# Mutating a minibinder against a DUF6950 domain-containing protein

Target, a DUF6950 domain-containing protein (possibly one domain of it): MTQPSELSRAEQLQAFIMAVEGKPVEWGRDDCTAWAADWVTEITGKEVPRLGSYSTLDEAHTIIDEAGGLDVLWSMALAPLSIYETPFEPQLGDVGIVNTSRLGHVGVIFAQDGVALWRSFQGTALIRPRARDIVKVWALPA

Starting minibinder, 92 residues: SELPRIAREVYRELFAAIVTVPQDLESIQAAAVAVFKQFVPGPSEEDVEALEEAVRKIYDEYEEEAEDGEYDMSDLVVDLSEAIAELVLANQ

Backbone model:
Amino acid sequence: MTQPSELSRAEQLQAFIMAVEGKPVEWGRDDCTAWAADWVTEITGKEVPRLGSYSTLDEAHTIIDEAGGLDVLWSMALAPLSIYETPFEPQLGDVGIVNTSRLGHVGVIFAQDGVALWRSFQGTALIRPRARDIVKVWALPA
Amino acid sequence: SELPRIAREVYRELFAAIVTVPQDLESIQAAAVAVFKQFVPGPSEEDVEALEEAVRKIYDEYEEEAEDGEYDMSDLVVDLSEAIAELVLANQ
Repeated sequence: MTQPSELSRAEQLQAFIMAVEGKPVEWGRDDCTAWAADWVTEITGKEVPRLGSYSTLDEAHTIIDEAGGLDVLWSMALAPLSIYETPFEPQLGDVGIVNTSRLGHVGVIFAQDGVALWRSFQGTALIRPRARDIVKVWALPA
Repeated sequence: SELPRIAREVYRELFAAIVTVPQDLESIQAAAVAVFKQFVPGPSEEDVEALEEAVRKIYDEYEEEAEDGEYDMSDLVVDLSEAIAELVLANQ
């Protein structure tokens, strides 16, 4: 490999996805919020604060509810890292929150053209949300 | 009996490829063909055209459903992977 340190954001995302392919989600370790946080750390080198200790969906929901919502938690975690909300369409590698019919709000990593991916019970899920279902986008620095 | 095994290998490659391309038909067709070529080097023009047509049919089905709601693109990738795997098997 002649230029491994020069991977594009797209190539970095591909590698990140492949690292978890076929593995079931582990709550508190690589669920949708933790996985997106690990992605932010991978790209920026910055440590993202954890939600605390949780190992079940119910425990995660309690943390989210006490904070006032997933978007509040992500804003609190990301703003100190100079990672801010954007009103523009998501770019590949940005992170955000999508409203899904089955699970409500989920934390996602955006792929090309606003396609969203997150960790699910059967591995990594991929969805094409409508624009109105994209709740928040945080732009990762270039 | 080999088809499910091949489809799982194709799925792994296609999932990773499709997240980085534009989500229009031509781009998805190109990604599918690129993955097919990893399994069948130098494929016939007939096989490539058959794959592109299969992708078009699958893509159109999912695009029709998406107009009124979200859909799980993982299912799209499964269907595309099965189409690719059928052609891979036919070339063995």

The site combined a target helix carrying Q14, I17 and M18 with nearby strands and loops, notably the stretch from T124 to R128. Binder helix 1 lay against the target helix, while the start of binder helix 4 paired with the backbone of target L126. All structures and binding effects described here were computed, not measured.

## Y71E

In the Y71E mutant, predicted recognition of the target was poorer. Binder loop residue Y71 had rested against target R128. Glutamate might seem a natural partner for arginine, but the mutant could not be placed reliably, suggesting that charge was no substitute for nonpolar packing here.

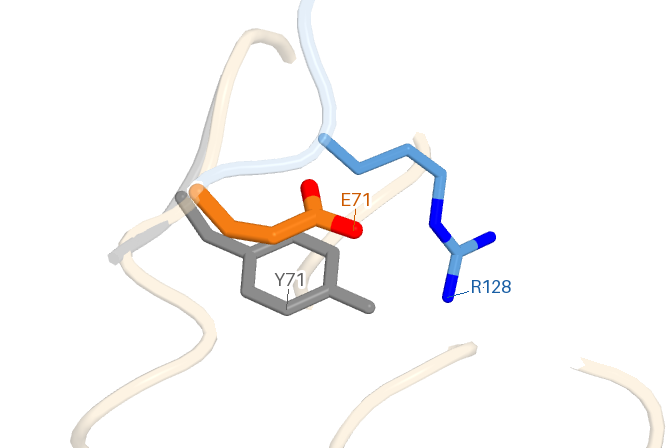
Y71E beside target R128, with the old side chain gray, the new one orange and target residues blue. Each close-up shows one of several predicted models, with close polar atoms joined by dashes; the text counts only contacts that most of the models share.

## Y71I and S74T

Y71I and S74T, applied together, yielded a tighter predicted binder, which became the baseline. I71 still leaned on target R128 and added a backbone hydrogen bond with it. T74, in helix 4, kept serine's bonds to the target L126 backbone. Elsewhere, binder T20 and D68 lost hydrogen bonds to target Q14 and R130, respectively, and binder E70 left target T100. The added backbone pairing may have outweighed these losses, though neither mutation was tested alone.

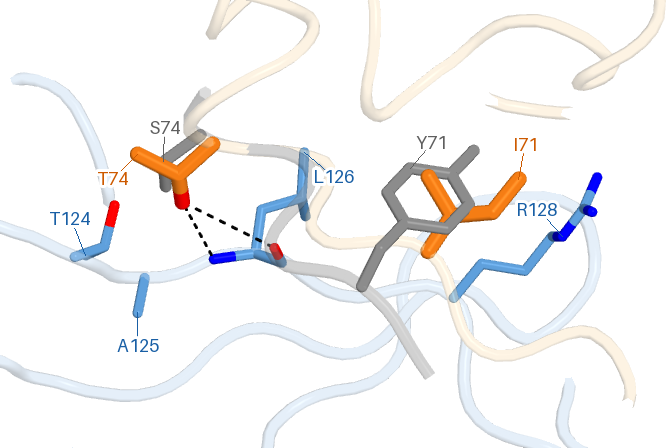
Y71I and S74T with target T124, A125, L126 and R128.

## F15L

In predicted binding, the F15L mutant was improved, and it became the baseline. Leucine, in helix 1, touched target I17 and L126 as phenylalanine had. Binder T20 regained its bond to target Q14 and binder Y11 met target E21, while binder R12 lost a salt bridge to that glutamate and binder V19 left target L126. The smaller hydrophobic residue perhaps let the helix settle better.

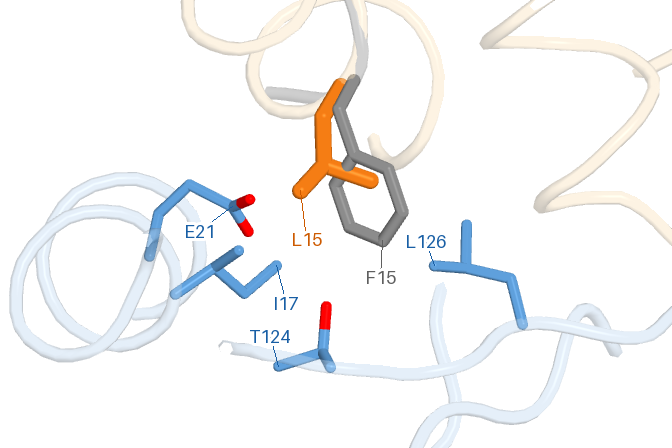
F15L with target I17, E21, T124 and L126.

## R12A and L15A

The R12A/L15A mutant showed far poorer predicted binding. These helix 1 residues had covered target M18, I17 and L126, and without them no dependable binding arrangement emerged. Two alanines probably offered too little surface for this hydrophobic patch.

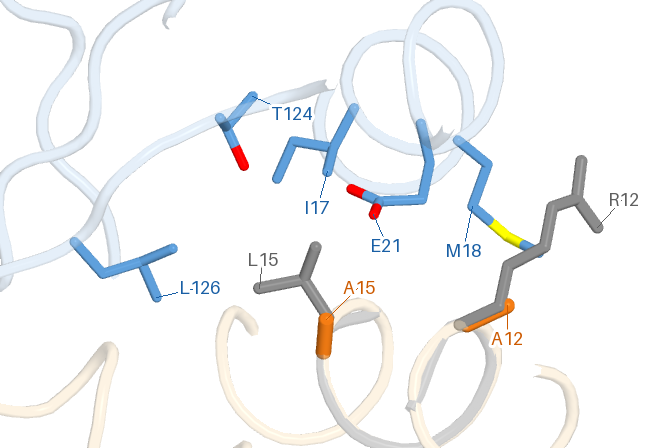
R12A and L15A laid onto the earlier pose, with target I17, M18, E21 and L126.

## E26P and Y59V

In the E26P/Y59V mutant, modelled recognition was far better, and both mutations entered the baseline. Neither binder position 26 (helix 2) nor 59 (helix 3) touched the target consistently before or after, so contacts did not explain the gain. An effect on the binder's own fold was possible.

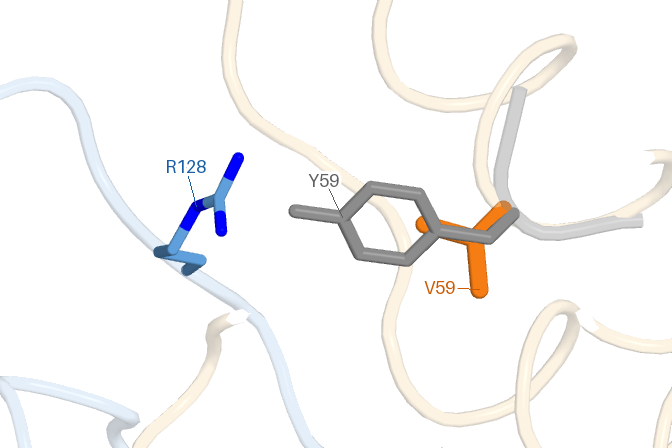
Y59V with target R128.

## E63I

E63I yielded a binder predicted to be about equivalent to the baseline, and was not kept. It removed a salt bridge between helix 3 and target R128, so that charge pair apparently contributed little overall.

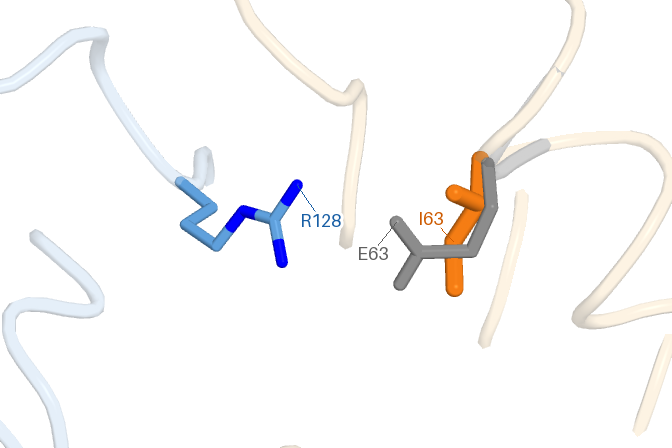
E63I with target R128.

## A16S and T20S

Binding by the A16S/T20S mutant was predicted to be impaired. In helix 1, S16 preserved alanine's contacts with target Q14 and M18. S20 still hydrogen-bonded to target Q14 but no longer nestled against it or target A10, while binder M73 gained contact with target V115. Losing threonine's methyl group was a plausible cause, although A16S could have contributed.

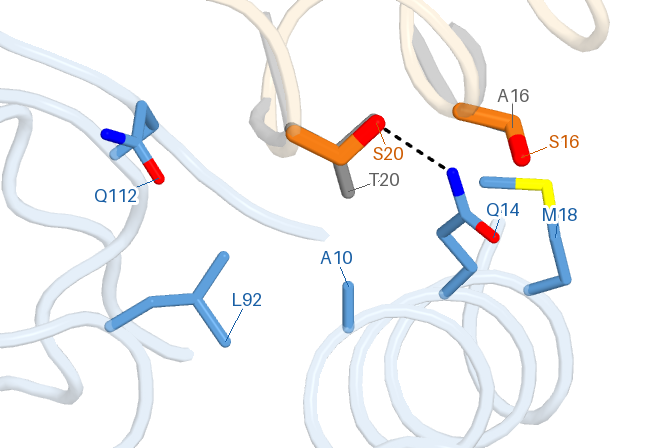
A16S and T20S with target A10, Q14, M18, L92 and Q112.

## A17K

The A17K mutant showed essentially unchanged predicted binding and was not retained. Both side chains only grazed target Q14 from helix 1, consistent with a tolerant position at the rim of the interface.

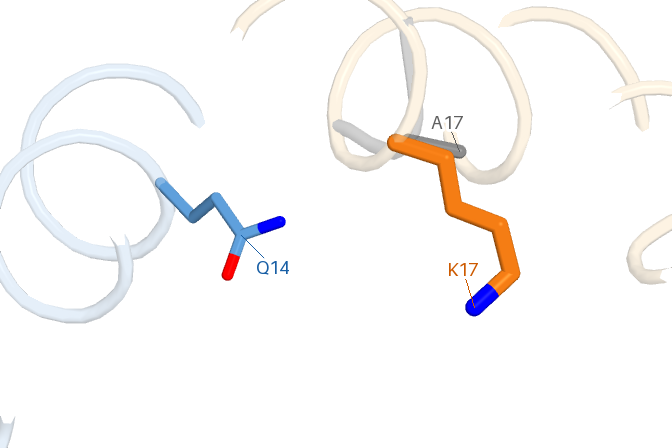
A17K with target Q14.

## R12P and A17K

In the R12P/A17K mutant, computed recognition was poorer. Binder R12 had lain against target E21 and hydrogen-bonded to its backbone, whereas proline touched target M18 instead. Binder K17 again only brushed target Q14. Since A17K alone had been neutral, proline was the likely cause.

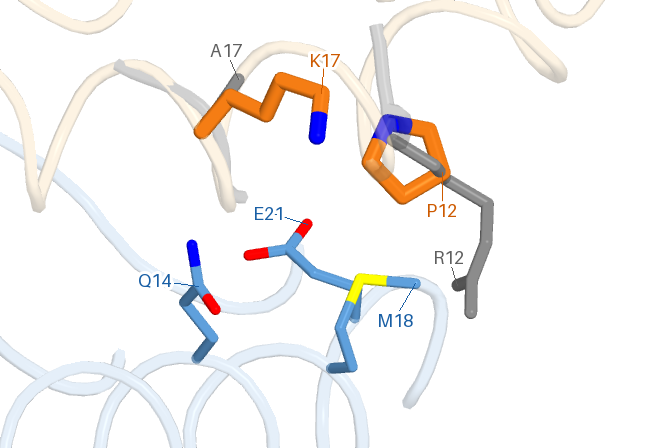
R12P and A17K with target Q14, M18 and E21.

## K37R and E64K

K37R and E64K together yielded predicted binding comparable to the baseline, which stayed in place. These positions, in helices 2 and 3, made no lasting target contact in either form, which may explain why even a charge reversal was tolerated.

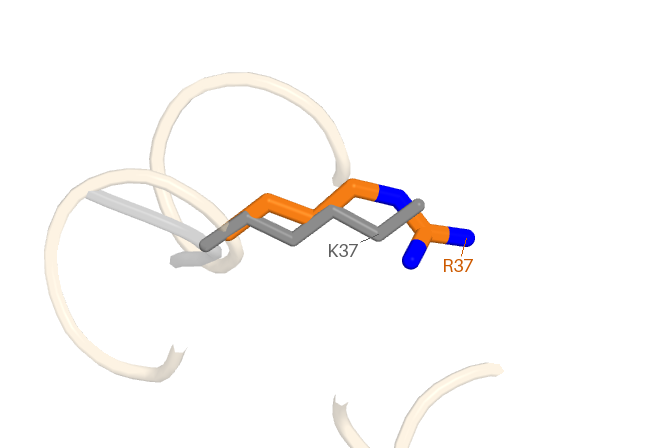
K37R, with no target residue near enough to draw.

## R12P and Q38E

For the R12P/Q38E mutant, modelled binding was impaired. Proline again exchanged arginine's hold on target E21 for contact with target M18. Binder position 38, in helix 2, had no regular target partner before or after.

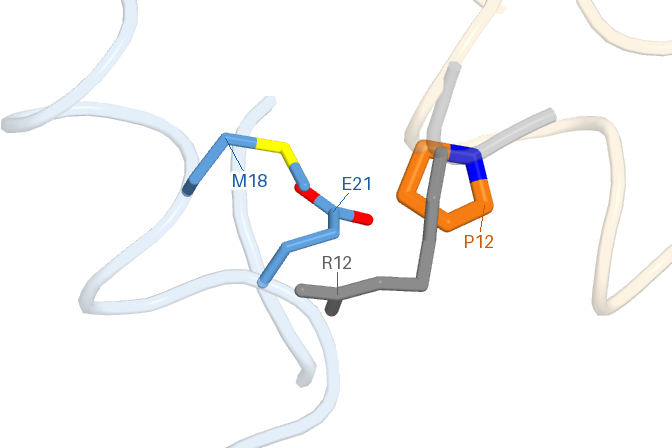
R12P with target M18 and E21.

## Y11S and R12Q

The Y11S/R12Q mutant showed far poorer computed binding. In helix 1, serine lost tyrosine's light contacts with target E21 and L126. Glutamine still touched target E21 but lacked arginine's hydrogen bond, and binder E70 parted from target I127. The shorter side chains may have loosened this edge of the interface, but their effects could not be separated.

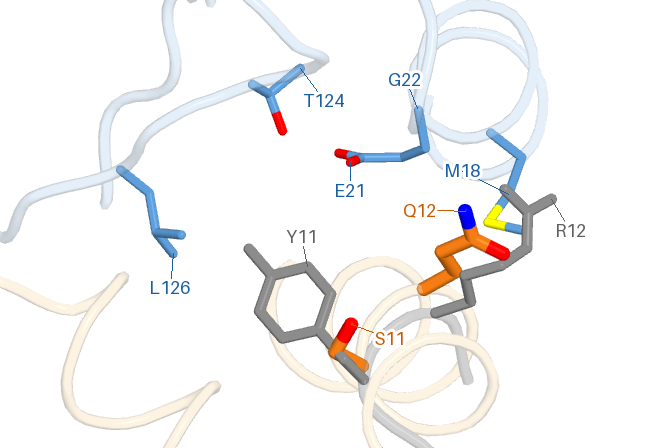
Y11S and R12Q with target M18, E21, G22, T124 and L126.

## Y11I and D68E

In the Y11I/D68E mutant, predicted recognition was poorer. Binder Y11 had skimmed target E21 and L126, and binder loop residue D68 had skimmed target R130 and R132. Neither replacement maintained contact. Binder V19 regained target L126, but binder R12 lost its bond to target E21, so part of the cost may have been indirect.

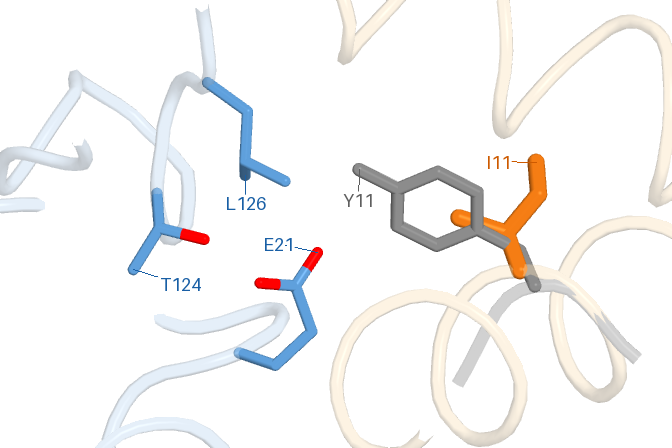
Y11I with target E21, T124 and L126.

## Y11N and M73Q

Y11N and M73Q, applied to the baseline, yielded a far looser predicted binder. M73, in helix 4, had lain across target L126, I127 and R128 and paired with the L126 backbone. Glutamine kept none of this, and the binder sat differently, with its N11 touching and hydrogen-bonding to target L126. A polar amide probably suited methionine's place poorly, though either mutation could have driven the shift.

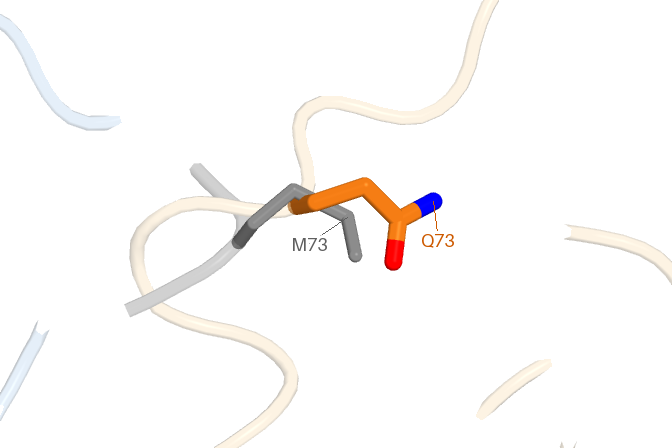
M73Q, with the previous binder laid onto the mutant's pose and no target residue near enough to draw.

## I71Y and M73E

In predicted binding, the I71Y/M73E mutant was severely impaired. Binder I71 and M73 had supplied packing and backbone bonds along target L126 to R128, and the mutant found no reliable placement. Putting a charge in methionine's largely nonpolar setting was probably costly, and restoring tyrosine may have added to the loss.

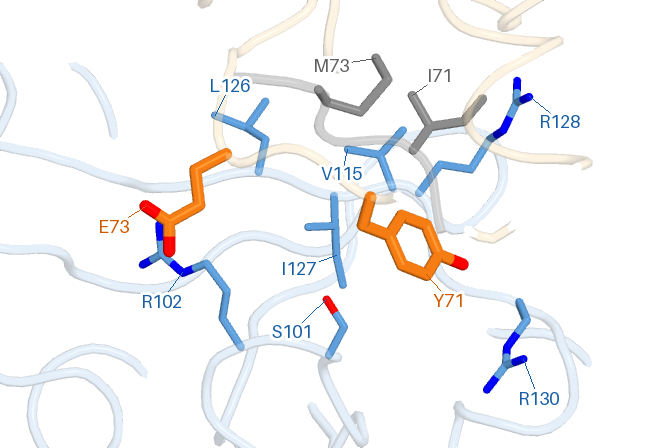
I71Y and M73E laid onto the earlier pose, with target residues including V115, L126, I127 and R128.

## R12P

The R12P single mutant showed poorer predicted binding. Contact again moved from target E21 to M18, so proline alone could account for both earlier double mutants containing it. Proline cannot donate arginine's hydrogen bond, and it may also have strained helix 1.

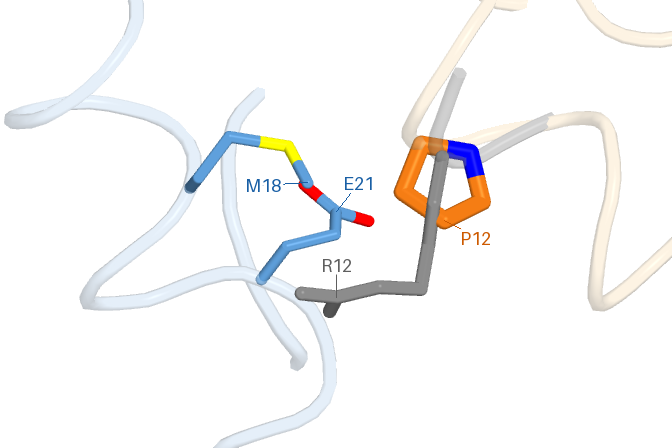
R12P beside target M18 and E21.

## D68R

In the D68R mutant, modelled recognition was far poorer. The binder loop lost its faint contacts with target R130 and R132, which hardly explained so large a drop. Repulsion between arginines was plausible. Charge might not be the only requirement, since D68E had also fared worse, albeit alongside Y11I.

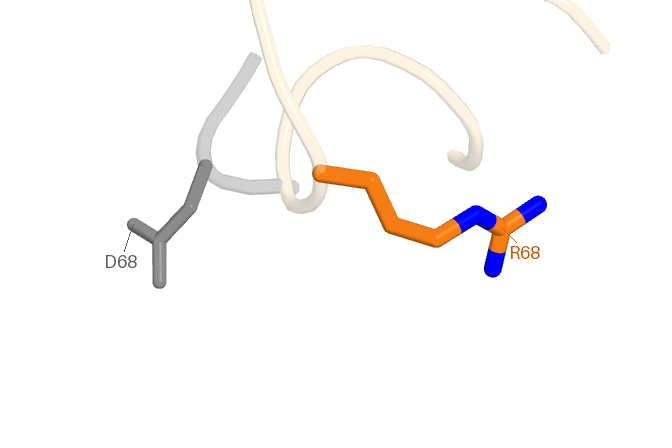
D68R, with no target residue near enough to draw.

## The resulting design

The best design carried F15L, E26P, Y59V, Y71I and S74T. It was predicted to bind far better than the start, with a confidently modelled interface.

Final sequence: SELPRIAREVYRELLAAIVTVPQDLPSIQAAAVAVFKQFVPGPSEEDVEALEEAVRKIVDEYEEEAEDGEIDMTDLVVDLSEAIAELVLANQ

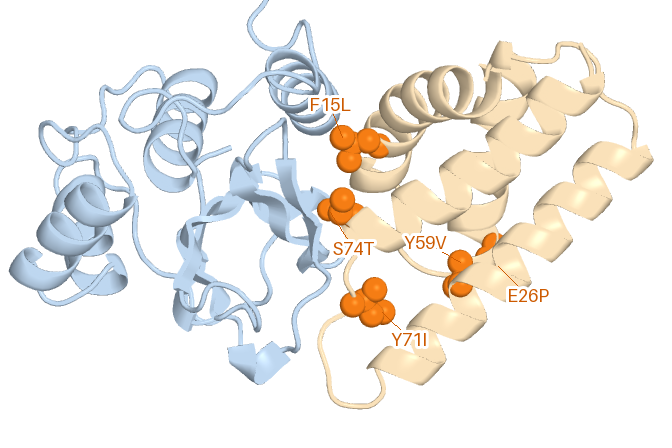
The final complex, with the target pale blue, the binder pale orange and side chains that differ from the start as orange spheres.

## What this target wanted from a binder

The predictions favored two main contact regions. On binder helix 1, they favored hydrophobic L15 against target I17 and L126, R12 reaching the backbone of target E21, and T20 offering both packing and a hydrogen bond to target Q14. Binder A16 and V19 added nonpolar contacts and backbone bonds.

Along target L126 to R128, they favored the binder's nonpolar I71 and M73 together with T74, all pairing backbone to backbone with the target. They also favored binder P26 and V59 as a pair, and keeping binder Y11 and D68, despite few direct contacts.

The predictions argued against proline at binder position 12, arginine at 68 and glutamate at 71. On the evidence of double mutants, they also discouraged polar or charged residues at 73 and trimming the helix 1 contact face to alanine or serine. Binder positions 17, 37, 63 and 64 tolerated the substitutions tried.